The target is ECF RNA polymerase sigma-E factor from Planctomycetota.

Target sequence: MKSFETSTAVLVVRCQLGETDAWELLVQRWHPRLARFVVNMIVDRANADDVMQTAWLRIVRSLNRLRAPERFEAWAFRVARLSVMDHLRRQYREPVSEAFAESEQGSPSAEREAERIEIEDLVRVGLDELHATEREVIVLHYLEQLNVAEVAMVCNVPPGTVKSRLFRARATLRQKLTEKESNNDESK

Starting minibinder sequence: MSKKEELIEEFEELRERQKENLEKYLEDVKNLPGDEALTPEQRVTDLKIDIYFFVYNFREFVRELEKL

All structures here were computed, and every change in binding reflects a prediction model's assessment of the interface rather than a measurement.

## Variant 1: D28T and D46F

Binder D28, in helix 1, formed a salt bridge with target K163, while binder D46, in helix 2, bridged to target R170 and R174. Together, D28T and D46F yielded a binder predicted to grip the target far less firmly than the starting design. No reliable pose emerged. Removing two negative charges facing basic side chains was probably costly, though neither mutation was isolated.

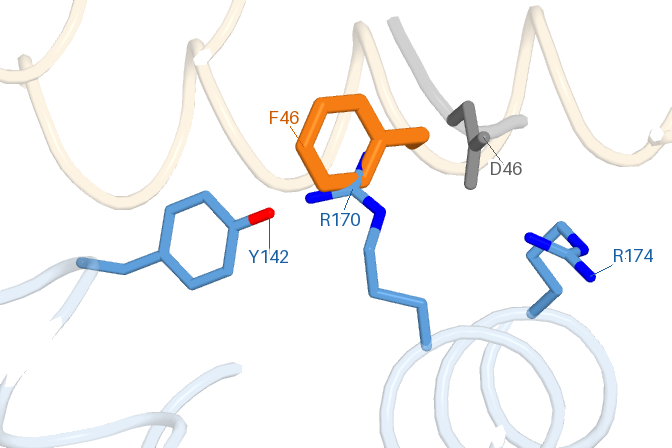
D46F overlaid on the starting pose near target Y142, R170 and R174, with the old side chain gray, the new one orange and target residues blue. Here and below, any dashes link polar atoms that lie close in one sampled model; some don't hold up in repeat predictions, and the text doesn't count them.

## Variant 2: Y25L

Binder Y25, in helix 1, lay against target R170 and hydrogen-bonded to it. Modeling suggested that Y25L greatly loosened binding relative to the starting design. The binder could not be placed with confidence. Leucine has neither a hydroxyl nor a flat ring to lay against arginine, and either loss may have mattered.

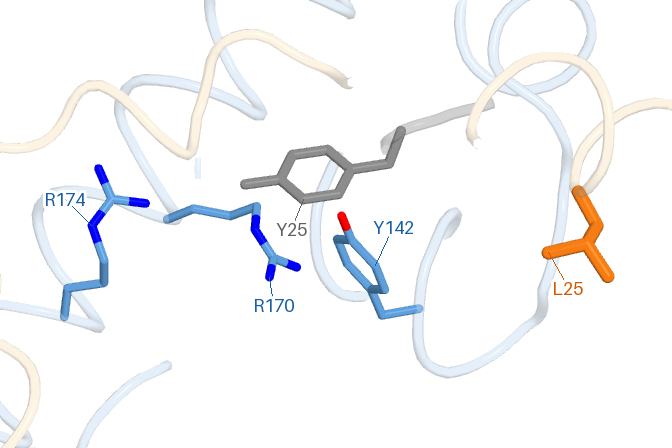
Y25L overlaid on the starting pose near target Y142, R170 and R174.

## Variant 3: Y56W

Binder Y56, in helix 2, hydrogen-bonded to target N40 and packed against E120, V123 and L143. As a result of Y56W, predicted affinity was neither gained nor lost, and the starting design remained the current lead. Tryptophan kept target L143 and reached L127 but gave up the other contacts. This largely hydrophobic patch apparently accepted either aromatic ring.

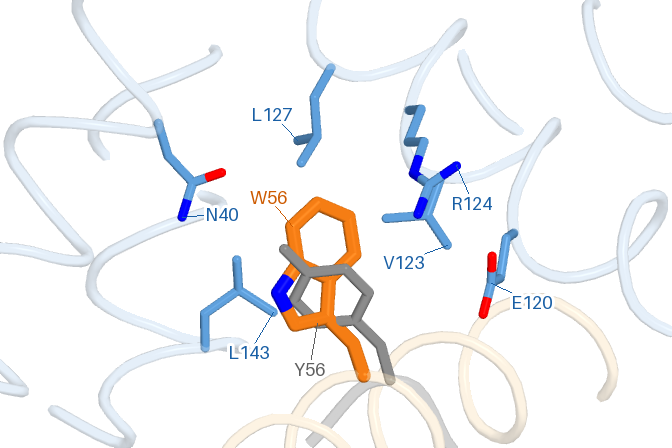
Y56W with target N40, E120, V123, L127 and L143.

## Variant 4: D46T

This mutation replaced binder D46, the salt-bridge partner of target R170 and R174, on its own. The D46T form was predicted to grip the target much less tightly than the current lead. Threonine only grazed the two arginines. Being uncharged, it could not replace the salt bridges, which suggests that losing D46 could by itself account for variant 1.

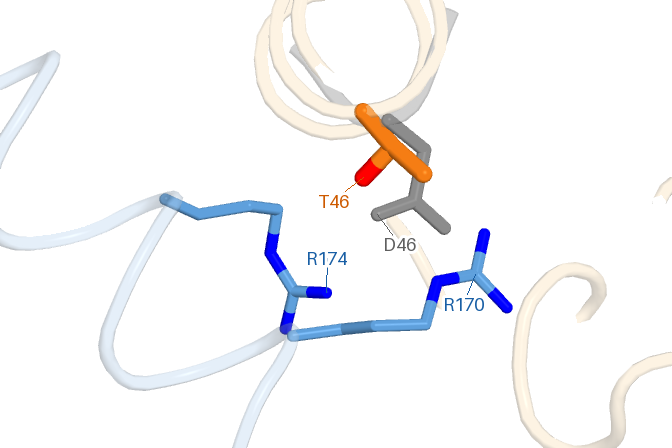
D46T with target R170 and R174.

## Variant 5: R17G

Binder R17, in helix 1, formed salt bridges with target E73 and E150, lay against Q145 and hydrogen-bonded to its backbone. It also sat near the like charge of target R33. With R17G applied, predicted binding was reduced relative to the current lead. Glycine scarcely reached target Q145, and binder Q18 and N21 also lost interactions with that residue. The missing salt bridges probably contributed, as might glycine's tendency to destabilize helices.

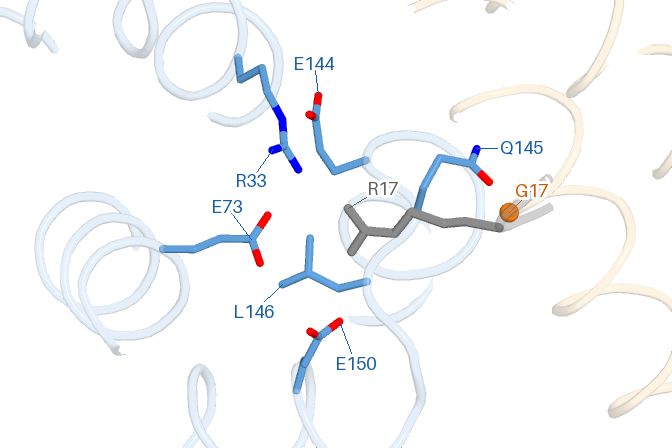
R17G with target R33, E73, Q145 and E150.

## Variant 6: R17M and R63L

Here binder R17, with its bridges to target E73 and E150, was changed alongside R63, which bridged from helix 2 to target E120. The predicted binding outlook for R17M with R63L was negative against the current lead. Methionine still rested on target Q145 but made no polar contacts, and leucine found no lasting partner. Hydrophobic side chains seemed poor replacements opposite these glutamates, although each mutation's share was unknown.

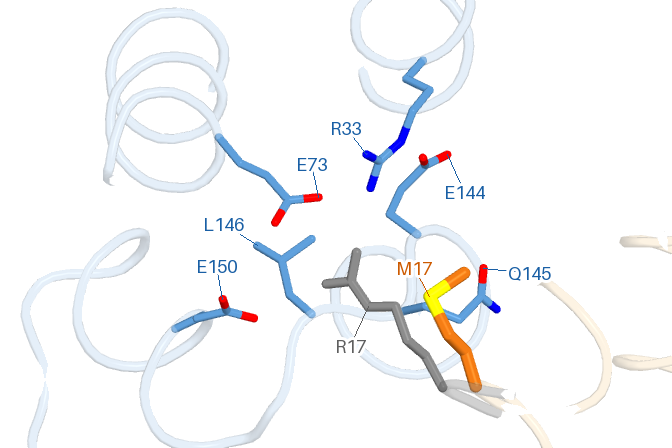
R17M with target R33, E73, Q145 and E150.

## Variant 7: I49F

Binder I49, in helix 2, packed against target L173 and R174. I49F yielded a binder expected to hold the target more firmly, and it became the current lead. Phenylalanine kept target L173 and exchanged R174 for L177, plausibly fitting the leucine surface better. Elsewhere, binder E13 gained a salt bridge to target K2, while binder D46 and N57 each lost a hydrogen bond involving backbone atoms.

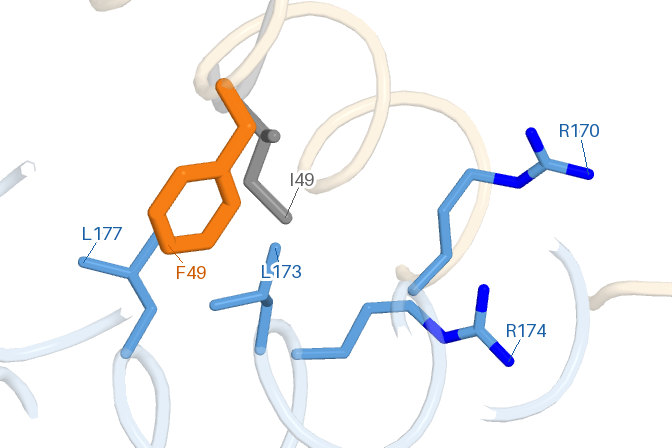
I49F with target R170, L173, R174 and L177.

## Variant 8: R17E and R59N

In the I49F lead, binder R17 still paired with target E73 and E150. Binder R59, in helix 2, lay along target R116 and hydrogen-bonded to its backbone. Modeling indicated that R17E with R59N loosened binding sharply compared with the current lead. No dependable pose was found. A glutamate facing two target glutamates would probably be repelled, but shortening R59 may also have hurt.

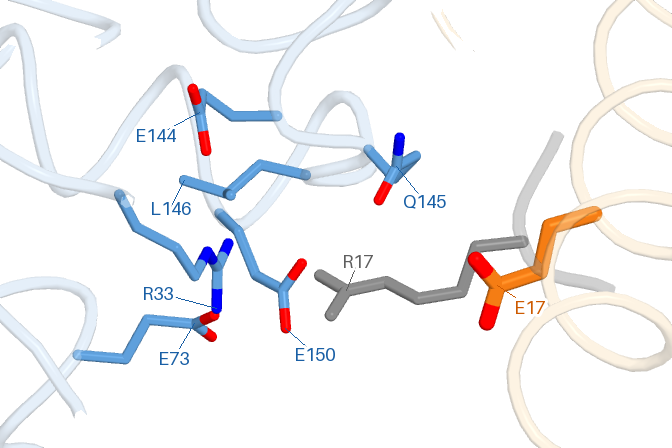
R17E with target R33, E73, Q145 and E150.

## Variant 9: Q42E and F49I

Binder Q42, in helix 2, rested on target R174, and binder F49 on target L173 and L177. As a result of Q42E and F49I, predicted affinity was lost relative to the current lead. Glutamate touched target R174 without forming a salt bridge, and isoleucine returned from L177 to R174. Several polar contacts to target R170 reappeared but evidently did not compensate. Undoing I49F was the likely cause, with Q42E's own effect unresolved.

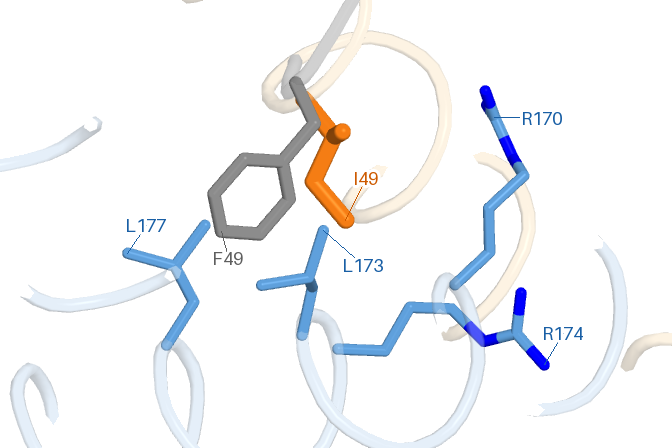
F49I with target R170, L173, R174 and L177.

## Variant 10: F49L

Binder F49, still seated on target L173 and L177, was next changed alone. The F49L form was modeled as gripping less tightly than the current lead. Like isoleucine, leucine contacted target L173 and R174 but missed L177. Hydrophobicity alone therefore seemed insufficient, and the ring's reach or shape probably mattered.

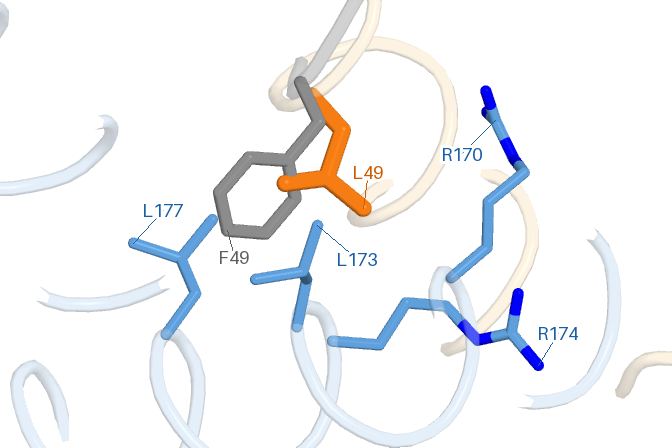
F49L with target R170, L173, R174 and L177.

## Variant 11: R17Q and K48S

Binder R17 linked target E73, Q145 and E150, whereas binder K48, in helix 2, only brushed target E181 in this lead. With R17Q and K48S applied, binding was predicted to be greatly reduced. The model could not settle on a pose. Glutamine can form hydrogen bonds but not salt bridges, making R17Q a plausible cause. However, the milder loss with glycine suggests that charge was not the whole explanation, and K48S may have contributed.

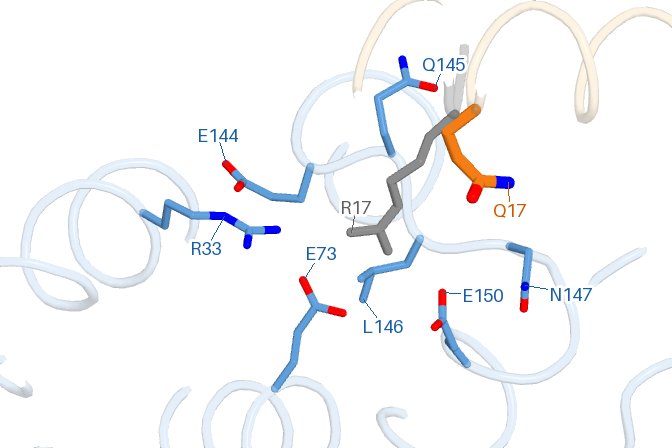
R17Q with target R33, E73, Q145 and E150.

## Variant 12: E6L and E13Y

Both positions lay in binder helix 1, where E6 had no consistent target contact and E13 bridged to target K2. The computed binding outlook for E6L with E13Y was positive, and both mutations joined I49F in the current lead.

Leucine packed against target Q28. Tyrosine lay against target K2, F4 and E5 and hydrogen-bonded to E5 and E73. Nearby, binder E9 and E10 gained salt bridges to target R29 and R36, respectively. The pair probably helped by extending the interface along helix 1, though neither mutation could be credited alone.

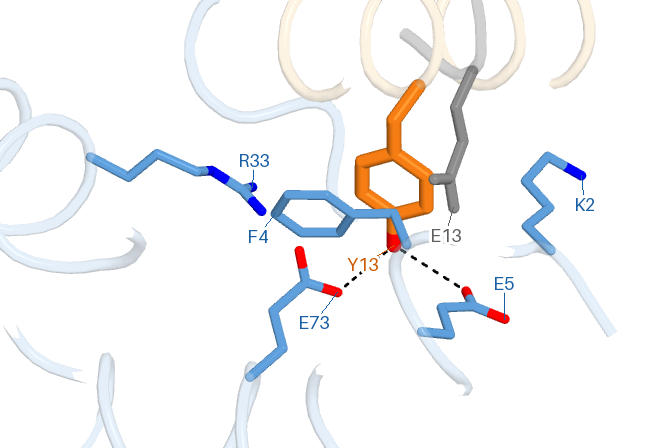
E13Y with target K2, F4, E5 and E73.

## Variant 13: K24E

Binder K24, in helix 1, had no persistent contact with the target. K24E yielded a binder predicted to hold on about as firmly as the current lead, and it was not retained. Glutamate only skimmed target N147 and V148, and binder D28 regained its bridge to target K163. Position 24 was probably too peripheral for its charge to matter much.

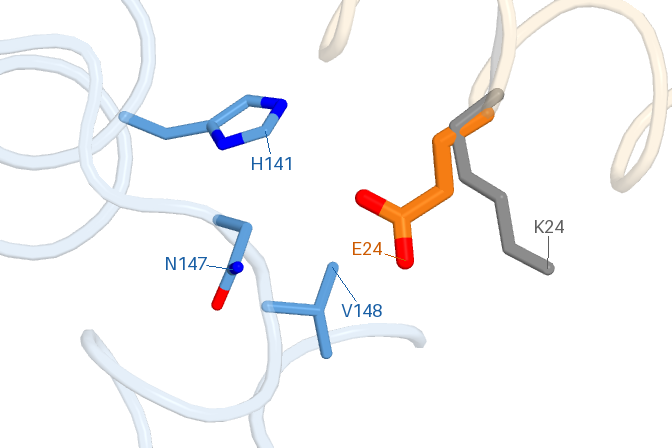
K24E with target H141, N147 and V148.

## Variant 14: Q18K

Binder Q18, in helix 1, packed against target Q145. The modeled complex suggested that Q18K left binding essentially unchanged, so the current lead stood. Lysine rested on the same target residue. This contact probably needed only some side-chain length, which both residues supplied.

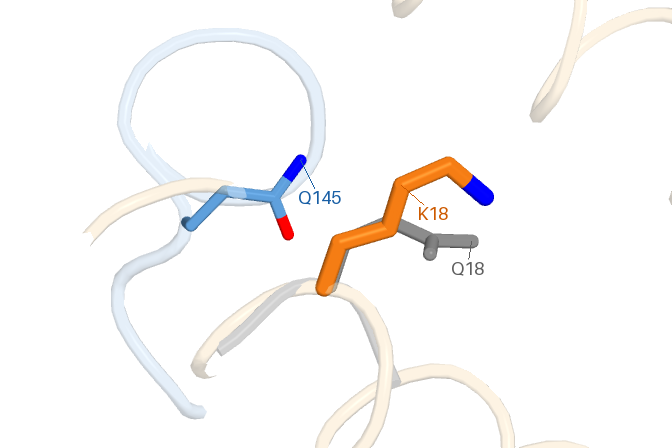
Q18K with target Q145.

## Variant 15: D46N and R59N

In the current lead, binder D46 packed on target R170 and bridged to R174, while binder R59 contacted target R116. As a result of D46N and R59N, a great deal of predicted affinity was lost. N46 still touched target R170 but offered R174 only a hydrogen bond, and N59 had no stable partner. Since asparagine nearly matches aspartate in shape, the result fitted a need for negative charge at position 46. Yet R59N appeared in both this variant and variant 8, never alone, so it could share the blame.

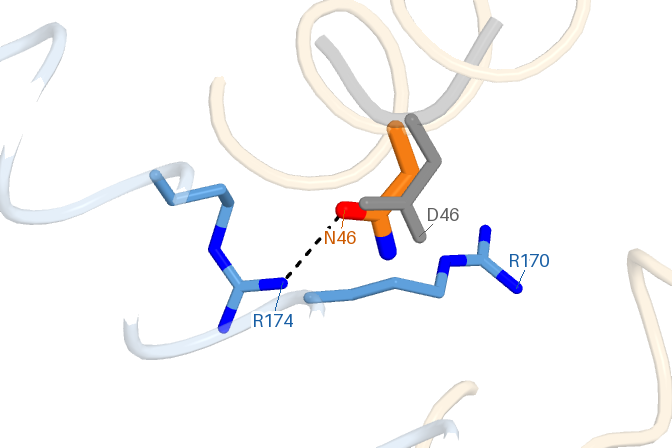
D46N with target R170 and R174.

## Variant 16: L6I

Binder L6, near the start of helix 1, rested on target Q28. The L6I form was expected to grip about as tightly as the current lead and was not carried forward. Isoleucine kept target Q28 and added R29. This edge of the interface apparently accommodated either branched shape.

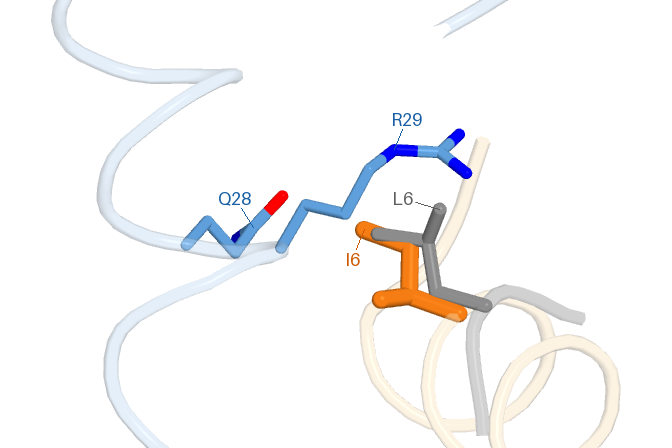
L6I with target Q28 and R29.

## What the predictions favor

The best design was variant 12, carrying E6L, E13Y and I49F. Its interface was modeled with confidence, and it was predicted to bind far better than the starting design.

Final sequence: MSKKELLIEEFEYLRERQKENLEKYLEDVKNLPGDEALTPEQRVTDLKFDIYFFVYNFREFVRELEKL

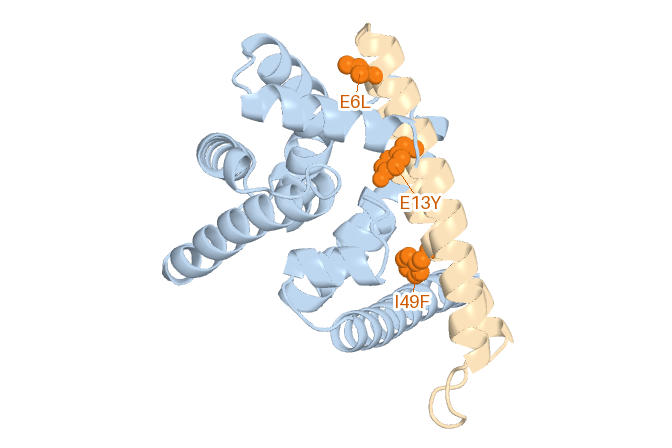
The final complex, with the target pale blue, the binder pale orange and the side chains that differ from the start shown as orange spheres.

On binder helix 2, the predictions favored phenylalanine over isoleucine or leucine at position 49, against target L173 and L177. Position 56 accepted tyrosine or tryptophan beside target L143. Binder F53 sat among target V123, L127, I138, Y142, L143 and L173, but was never varied.

Around this hydrophobic center, they favored aspartate at binder position 46, facing target R170 and R174, and tyrosine at 25, against target R170. On helix 1, they favored arginine at 17 for target E73, Q145 and E150, along with the pairing of Y13 near the target's N-terminus and leucine or isoleucine at 6. Binder N21, also never varied, hydrogen-bonded to target Q145 and L146. Positions 18 and 24 tolerated the charge changes tried.

The changes to avoid, by these predictions, were neutralizing binder D46, replacing R17, and exchanging Y25 or F49 for smaller aliphatic residues. Binder D28, K48, R59 and R63 were changed only alongside other mutations in variants with weaker predicted binding, so keeping them would be the cautious choice.